Substitutions in an antibody Fv against mL53

The target is large ribosomal subunit protein mL53 from Monodopsidaceae; the sequence shown may be one domain of it.

Target: MGVRPLLRVSKAQATHLFRFITHVEISLNPWSEFRLASTREFWRAISVPRLRKANPKCVINVETHNKKVAPMVAVKYLDGSSQTFEPEKLDVVEIMSDIHQHAHVINAKYEDEGKELEA

The binder is an antibody Fv with a heavy and a light chain, each numbered sequentially, and its starting sequence is the first current lead.

Starting design: VH: EVQLQESGPSLVKPSQTLSLTCSVTGVSVTDGELNWIRKFPGNKFEYMGYIDLLGEIRYNPSLKSRISFTRDTSKNQFYLKLNSVTTEDTATYYCAINTLEIWGAGTTVTVSS VL: DVVMTQSPVSLPVSLGDQASISCRSSQSLKTGFFKDKLHWFLQKPGQSPKLLIYKASDRDSGVPDRFSGSGSGTDFTFKISRVEAEDLGVYFCFQSLQHPYTFGGGTKLEIK

Here is the predicted structure of the unmutated complex.
């Protein structure tokens, strides 16, 4: 029985693609009945020093609250586009794969136009 | 159902270390974002810092050479230590959870020689 | 640090009056996705602070609708449409966008 793979990227490629993200917003109630595993895992994944060093300008906002609402993850990209995720319904691998796919499209446009990322 | 209560000395001499305890009921100290805040005479608040859900600590830069946070999961307590206190550290100290939605009752600490 | 400037420092009122409190931040409190990270607290004598308004305009659970917040960016306003005795105390604005988080200097709402 096979599993259909999500987008695969190397660690170096994932680090480069993260440079196309301008904002990350995470909202969760840490004591809620909602499933929080993917939200916490996503938060850890984007907080590692490697990604912080690769994109120090990225604004990461995390809101913890006591309201009875499902967790949310939102990402805004260098081209002004954005994505919103429902982490209760997705695992972290699915969220990261979607982010990498979106950033990969933007990277391809930069390469096609001979455009460089600024430091 | 979530409650916080601060405890510790009410009087501390200059140059000593102030140690305060925040006792938490209704939730685990590892399941929330925990904050220390103090209120000076004259109604001025100072945010002292937090420990987040990942265990990462962020101190107010004005205090970072003197301040430390720790926690004890088995006792469900969150701790503040403030070294080398002066009379300017006289304040009511509060712990609070998340985006300051729930506060403890506060404990007043006087620093006097 | 983001400086939070509150005015007035003291606001004497009669019961039933409308009250208005201003808070100005030295930097924008916008987040890009969410509402501004500006919150309002009330501290009554002998009590701990209580959250009334979060993210500029959202009332916390159980807060009466006579309390409201408005504004964006750097200029924020807190209003009480009809002051009641239980509303007396010191009101503070607070920003949670940029560390270290900072409070306004407070506005004491008191009876004339």
């Amino acid at each position: 029985m096979g599993v259909r793979p999500l987008l695969r990227v190397s660690k170096a490629q994932a680090t480069h693609l993260f440079r196309f993200i301008t904002h990350v917003e995470i909202s969760l109630n840490p004591w809620s009945e909602f499933r929080l595993a993917s939200t916490r895992e996503f938060w850890r994944a984007i907080s590692v020093p490697r990604l912080r060093k690769a994109n120090p300008k990225c604004v990461i906002n995390v809101e913890t609250h006591n309201k009875k609402v499902a967790p949310m993850v939102a990402v805004k990209y260098l081209d002004g586009s954005s994505q919103t995720f429902e982490p209760e319904k997705l695992d972290v691998v699915e969220i990261m794969s979607d982010i990498h796919q979106h950033a990969h499209v933007i990277n391809a446009k930069y390469e096609d136009e001979g455009k460089e990322l600024e430091a | 159902e979530v409650q916080l209560q601060e405890s510790g000395p009410s009087l501390v001499k200059p140059s000593q270390t102030l140690s305060l305890t925040c006792s938490v009921t209704g939730v685990s100290v590892t399941d929330g974002e925990l904050n220390w805040i103090r209120k000076f005479p004259g109604n001025k608040f100072e945010y002292m810092g937090y420990i987040d859900l990942l265990g990462e600590i962020r101190y107010n830069p004005s205090l970072k050479s003197r301040i430390s946070f720790t926690r004890d999961t088995s006792k469900n307590q969150f701790y503040l230590k403030l070294n080398s206190v002066t009379t300017e550290d006289t304040a009511t100290y509060y712990c609070a959870i998340n985006t300051l939605e729930i506060w403890g009752a506060g404990t007043t600490v006087t620093v006097s020689s | 640090d983001v400086v939070m400037t509150q005015s007035p420092v003291s606001l004497p009122v009669s019961l039933g009056d409308q009250a208005s409190i201003s808070c100005r931040s030295s930097q924008s409190l916008k987040t890009g996705f969410f509402k501004d990270k500006l919150h309002w607290f009330l501290q009554k004598p002998g009590q701990s602070p209580k959250l009334l308004i979060y993210k500029a305009s959202d009332r916390d659970s159980g807060v009466p609708d006579r309390f409201s917040g408005s504004g964006s960016g750097t200029d924020f306003t807190f209003k009480i449409s009809r002051v009641e005795a239980e509303d007396l105390g010191v009101y503070f604005c607070f920003q949670s966008l940029q560390h270290p988080y900072t409070f306004g200097g407070g506005t004491k709402l008191e009876i004339k």

Every structure here is modelled, and whether a substitution helps, hurts or changes nothing was likewise judged by computation, not by experiment.

1. What happens when heavy G32, in CDR-H1, becomes isoleucine (G32I)? The substitution is computed to be unfavorable, so the current lead stays. Glycine sits at the edge of the interface, only just reaching the target's P30 and W31. The model cannot place I32 against the target with confidence. Perhaps a bulky side chain is hard to fit where glycine offers none.

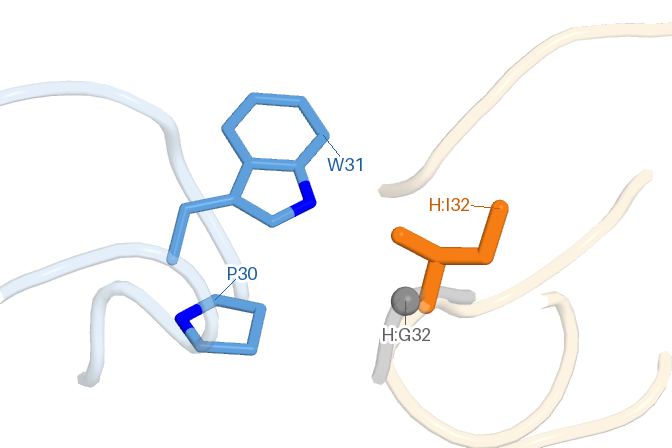
Close-up of heavy G32I, with the old side chain in gray, the new one in orange, and the target's P30 and W31 in blue. Only one of the repeated predictions is pictured each time, with dashes for its possible hydrogen bonds; a bond that most other predictions lack is treated as absent in the text.

2. Two residues of CDR-L1 change together: light F33I and light K37R. How does the pair fare? It is computed to be favorable and becomes the current lead. F33 lies against the target's A74, V75, K76 and S82; I33 gives up S82 but touches E25 and hydrogen-bonds to it through its backbone. Light F34 gains a backbone hydrogen bond to E25 too. K37 has only slight contact with the target's E63, whereas R37 rests against it, a plausible match of opposite charges. The pair does not show which substitution matters more.

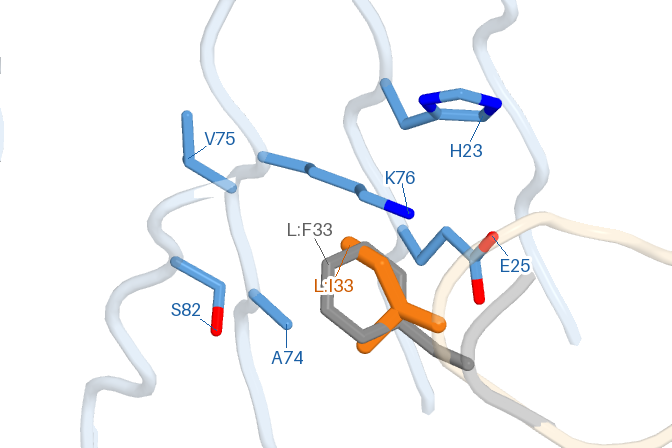
Close-up of light F33I, with the target's H23, E25, A74, V75, K76 and S82.

3. Does it matter if heavy D52, in CDR-H2, loses its charge and becomes glutamine (D52Q)? The candidate is computed to be neutral, about level with the current lead, and is not carried forward. Both side chains lie against the target's W43. Elsewhere, heavy D31 loses its backbone hydrogen bond to W31 and light F34 its contact with M72. Contact with W43 evidently does not require a charge here.

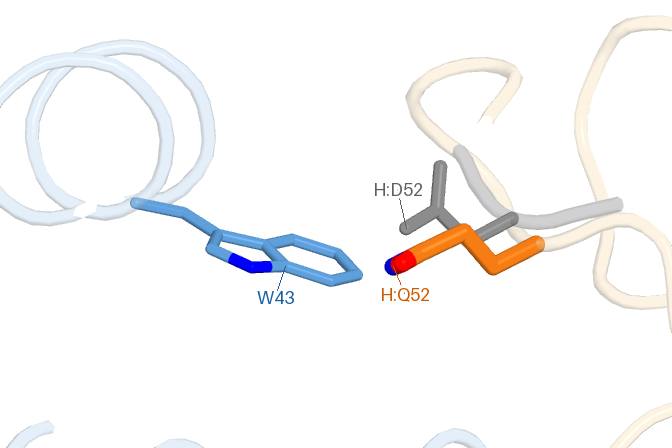
Close-up of heavy D52Q, with the target's W43.

4. Light L29, in CDR-L1, has no steady contact with the target. What does trimming it to valine (L29V) do? This is computed to be favorable, and V29 joins the current lead. V29 does not touch the target either, but nearby light G32 gains a backbone hydrogen bond to E25. The smaller side chain may let the loop settle differently, though the contacts do not prove it.

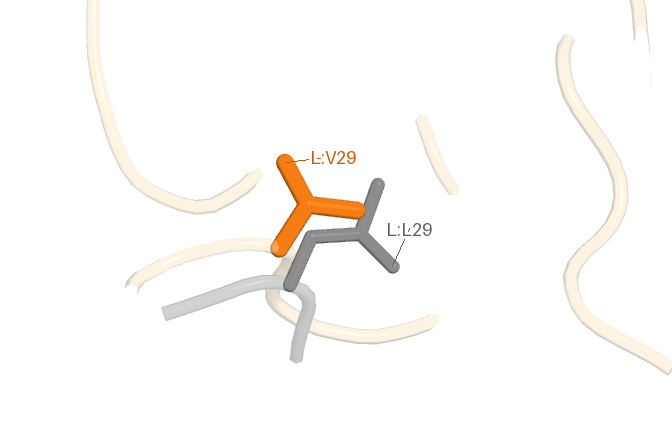
Close-up of light L29V; no target residue is close enough to be drawn.

5. Should light position 33 be phenylalanine again, now that R37 and V29 are in place (I33F)? On this background the reversal is computed to be unfavorable, and I33 stays. F33 regains S82 and keeps E25, A74, V75 and K76, but the backbone hydrogen bonds to E25 from positions 33 and 34 both disappear. On the heavy chain, E33 loses its hydrogen bond to T64 and L53 its contact there. The larger ring may disturb how the loop sits along E25.

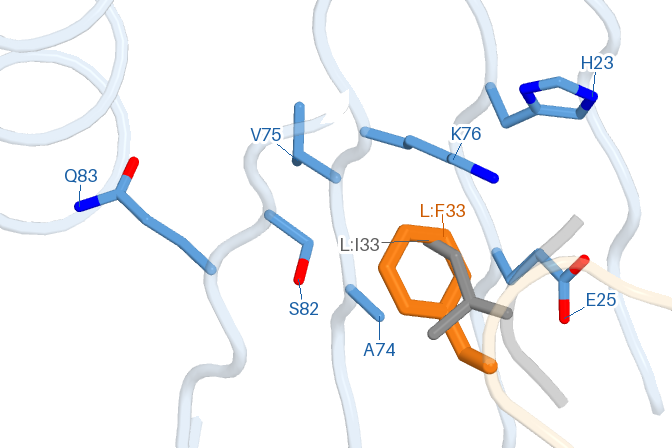
Close-up of light I33F, with the target's H23, E25, A74, V75, K76, S82 and Q83.

6. In CDR-H3, can heavy N98 become glutamate while heavy I102 becomes valine (N98E, I102V)? Together they are computed to be unfavorable, and neither is kept. N98 touches P30, T64 and H65 and hydrogen-bonds to T64 and N66; E98 keeps the bond to T64 but loses the one to N66. I102 lies against W31, a contact V102 does not hold steadily, perhaps because it is shorter. Heavy V2 also leaves W31, while light G32 gains a backbone hydrogen bond to K76. The two effects cannot be separated.

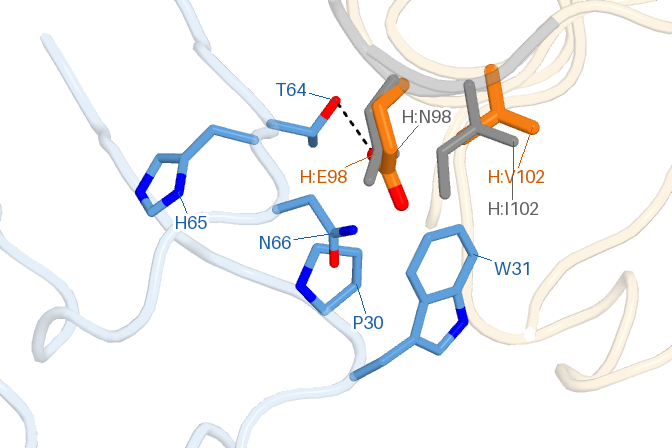
Close-up of heavy N98E and I102V, with the target's P30, W31, T64, H65 and N66.

7. What if heavy N98 becomes aspartate and light F34, in CDR-L1, becomes lysine (N98D, F34K)? This candidate is computed to be strongly unfavorable, and the current lead stands. N98 has the contacts just described, and F34 touches E25, I26, S27 and A74 while hydrogen-bonding to E25 through its backbone. Neither replacement can be placed confidently. Lysine may be a poor substitute for an aromatic ring beside I26 and A74, but the blame cannot be divided.

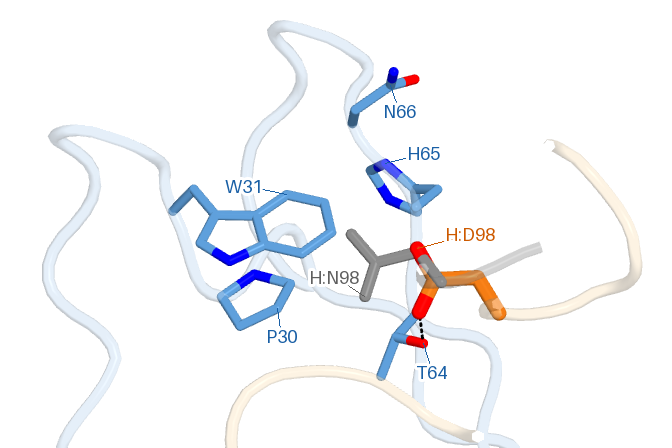
Close-up of heavy N98D, with the target's P30, W31, T64, H65 and N66.

8. Does light G32, in CDR-L1, tolerate a single added methyl group (G32A)? It does more than that: the substitution is computed to be favorable and enters the current lead. A32 keeps the backbone hydrogen bond to E25 and newly touches H23. In exchange, heavy E33 loses its hydrogen bond to T64 and light F34 its contact with S27. The small methyl group probably adds contact without crowding.

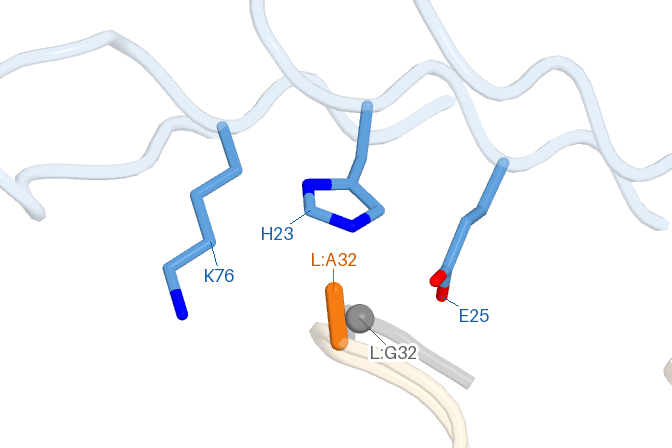
Close-up of light G32A, with the target's H23, E25 and K76.

9. Would an even larger aromatic serve better at light position 34 (F34W)? It is computed to be unfavorable, and F34 remains. Yet W34 keeps the backbone hydrogen bond to E25 and the contacts with E25, I26, M72 and A74, and adds S27 and V73. Heavy N98 even gains a hydrogen bond to T64. The contacts therefore do not explain the result; strain from the extra bulk is one possibility.

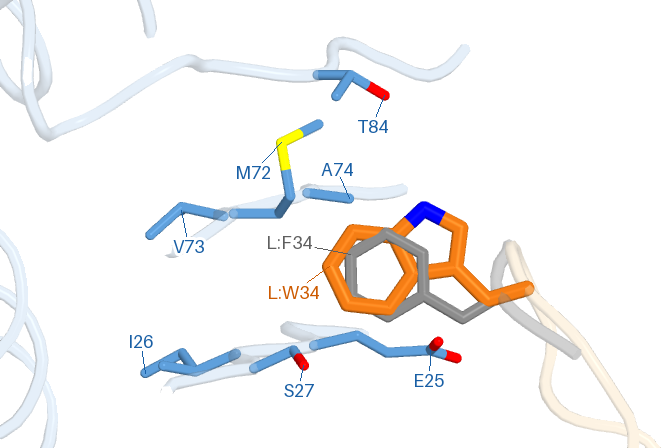
Close-up of light F34W, with the target's E25, I26, S27, M72, V73, A74 and T84.

10. How does shortening heavy E101, in CDR-H3, to aspartate work alongside another phenylalanine at light position 33 (E101D, I33F)? The pair is computed to be unfavorable and is dropped. E101 touches H65 and N66, hydrogen-bonds to the backbone of N66 and forms a salt bridge with K67. D101 still hydrogen-bonds to N66 but loses H65 and K67, as a shorter acid might. F33 keeps every contact of I33, including the backbone hydrogen bond to E25. Around W31, heavy V2 and I102 lose contact. The result still belongs to the pair.

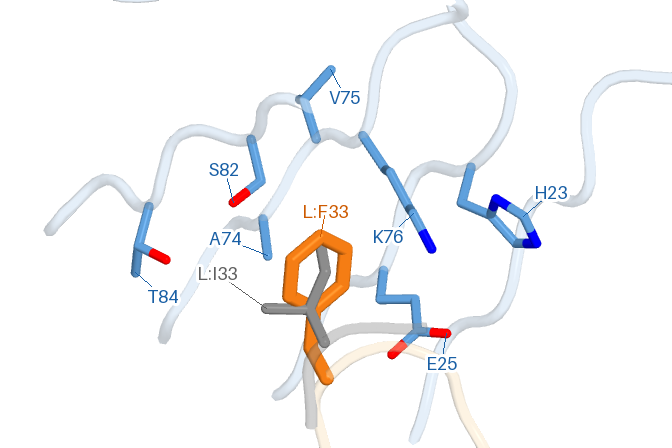
Close-up of light I33F, with the target's H23, E25, A74, V75, K76, S82 and T84.

11. Can aromatics replace two aliphatic residues, heavy V27 in CDR-H1 and heavy L54 in CDR-H2 (V27Y, L54F)? Together they are computed to be strongly unfavorable, so both originals stay. Y27 keeps V27's contact with W31 and adds a hydrogen bond to its backbone; F54 touches W43 and R44 just as L54 does. Against that, heavy D31 loses its backbone hydrogen bond to W31, and I102 its contact there. These losses seem too small to account for so large a drop, which remains unexplained.

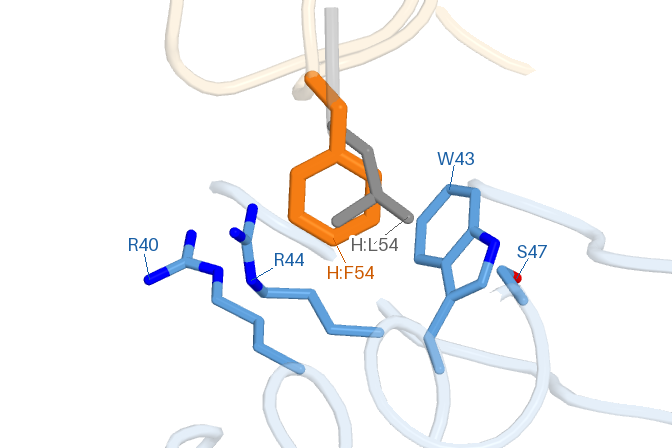
Close-up of heavy L54F, with the target's R40, W43, R44 and S47.

12. What do two ringed side chains do at neighboring positions of CDR-H3 (heavy N98H, T99Y)? The candidate is computed to be neutral, and the current lead is unchanged. N98 touches T64 and H65; H98 adds P30 and W31, plus a hydrogen bond to the backbone of H65. T99 holds T64 by two hydrogen bonds, which Y99 trades for contact with H65. Heavy E101 also loses H65 and its salt bridge with K67. Gains and losses may roughly cancel.

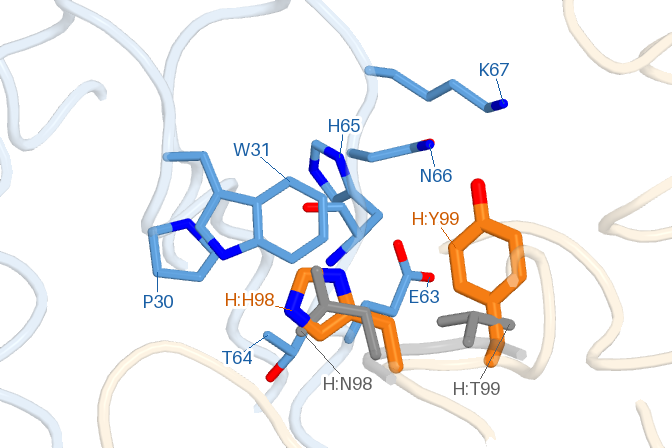
Close-up of heavy N98H and T99Y, with the target's P30, W31, E63, T64, H65, N66 and K67.

13. Is a hydroxyl group welcome on the ring at light position 34 (F34Y)? The substitution is computed to be unfavorable, leaving F34 in place. Y34 keeps the backbone hydrogen bond to E25 and the contact with M72 but loses those with E25, I26 and A74. Light T31 picks up contact with E25. The added polarity may suit the greasy surface of I26 and A74 less well.

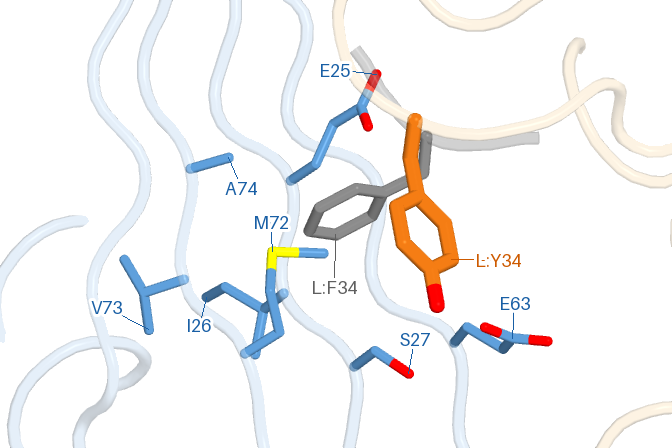
Close-up of light F34Y, with the target's E25, I26, S27, E63, M72, V73 and A74.

14. In CDR-L3, can light L97 give way to asparagine (L97N)? This too is computed to be unfavorable, and L97 stays. Either residue meets the target's N61 only lightly. Light R37 gains contact with N61, while F34 loses I26. Such small shifts do not account for the outcome.

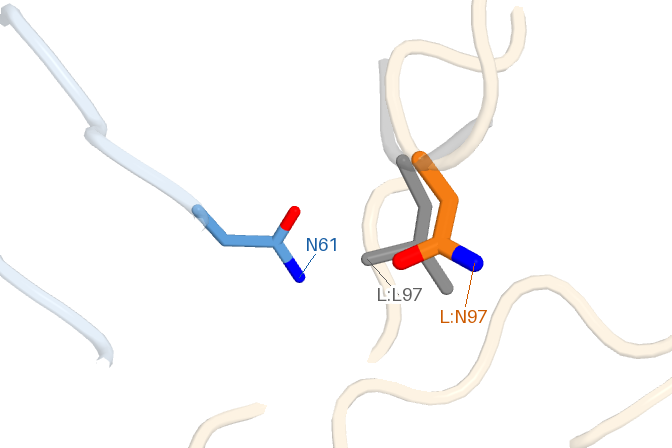
Close-up of light L97N, with the target's N61.

15. What follows when two acids go at once, heavy D52 to histidine and light D60, in CDR-L2, to serine (D52H, D60S)? The pair is computed to be strongly unfavorable and is rejected. H52 still lies against W43. D60 forms a salt bridge with K67; uncharged S60 cannot, and has no steady contact. Heavy E101 loses its own salt bridge with K67 as well. Lost charge pairing at K67 is a likely contributor, but the share due to D52H is unknown.

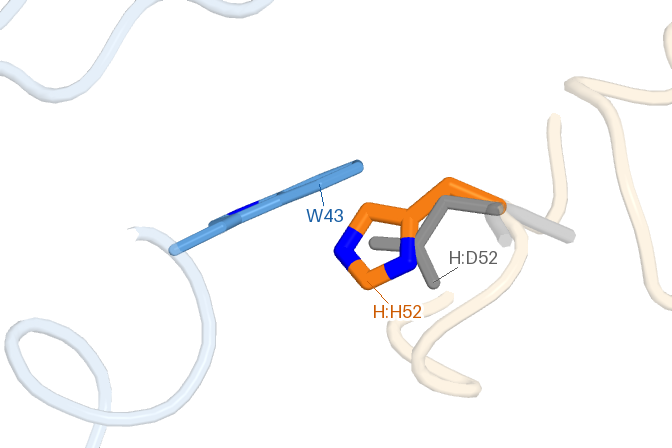
Close-up of heavy D52H, with the target's W43.

16. And threonine alone at heavy position 52 (D52T)? It is computed to be unfavorable, and D52 remains. Contact with W43 survives once more, and heavy E33 gains a hydrogen bond to T64, but heavy E101 loses its salt bridge with K67. That loss may contribute; contact at position 52 itself explains nothing.

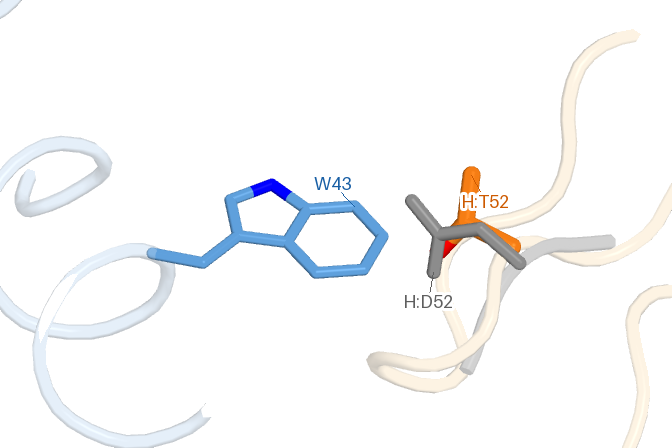
Close-up of heavy D52T, with the target's W43.

17. Finally, what if light position 33 becomes phenylalanine while its neighbor F34 becomes glycine (I33F, F34G)? The combination is computed to be favorable and becomes the current lead. F33 touches H23, V24, E25, A74, V75 and K76, though it gives up S82 and the backbone hydrogen bond to E25. G34 has no steady contact. Light A32 shifts its backbone hydrogen bond from E25 to K76, and light K35 forms a salt bridge with E25. Removing one ring may make room for the other, but F34G was not tried alone.

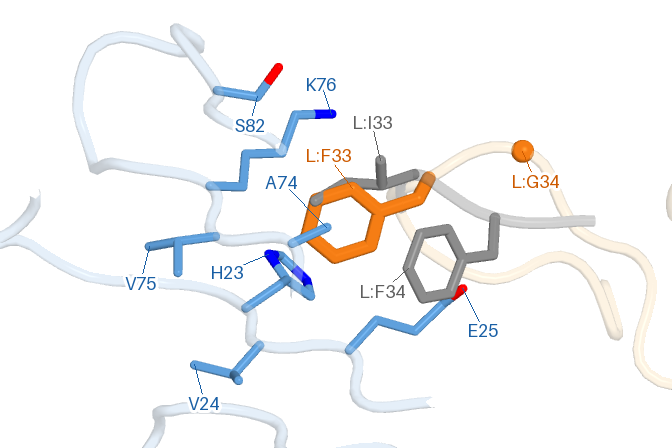
Close-up of light I33F and F34G, with the target's H23, V24, E25, A74, V75, K76 and S82.

This last lead is the best design overall, computed to be far more favorable than the start. It differs from it by light L29V, G32A, F34G and K37R; position 33 is phenylalanine again.

Final design: VH: EVQLQESGPSLVKPSQTLSLTCSVTGVSVTDGELNWIRKFPGNKFEYMGYIDLLGEIRYNPSLKSRISFTRDTSKNQFYLKLNSVTTEDTATYYCAINTLEIWGAGTTVTVSS VL: DVVMTQSPVSLPVSLGDQASISCRSSQSVKTAFGKDRLHWFLQKPGQSPKLLIYKASDRDSGVPDRFSGSGSGTDFTFKISRVEAEDLGVYFCFQSLQHPYTFGGGTKLEIK

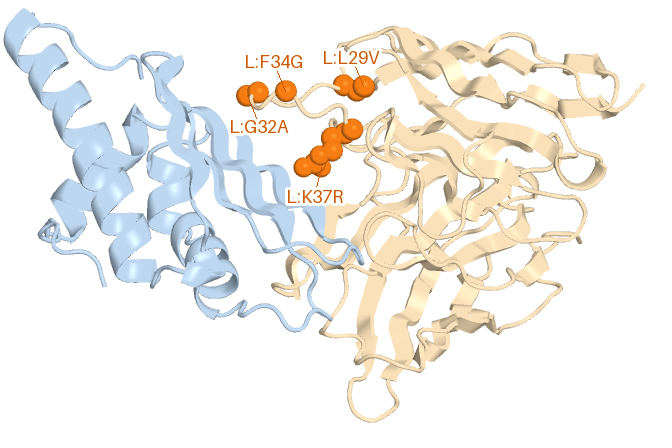
The whole final complex, with the target in pale blue, the binder in pale orange, and the side chains that differ from the start as orange spheres.

What does this target want from a binder? On the heavy chain, the predictions favor modest aliphatic side chains around the target's W31 and W43: V27, L53, L54, I97 and I102. Enlarging V27 and L54 together is predicted to be costly, as is the pair that shortens I102. Glycine is preferred to isoleucine at position 32. At 52, aspartate is a safe choice: glutamine matches it, threonine does worse, and histidine was tried only in a poor pair. At 98, asparagine is favored over acids, though each acid came with another substitution; histidine was neutral alongside T99Y.

Charge pairing recurs in the final model: heavy E101 and light D60 with K67, light K55 with E63, and light K35 with E25. The predictions favor keeping the acids near K67, although E101D and D60S were each tested only in pairs.

On the light chain, small residues suit position 32, with alanine ahead of glycine. Position 33 wants a hydrophobic side chain along the strands, and the better choice depends on its neighbor: isoleucine beside F34, phenylalanine beside G34. With I33 present, tryptophan and tyrosine at 34 both do worse than phenylalanine. The broader lesson is to judge adjacent loop positions together, and not to trust a longer list of contacts as proof of a better design.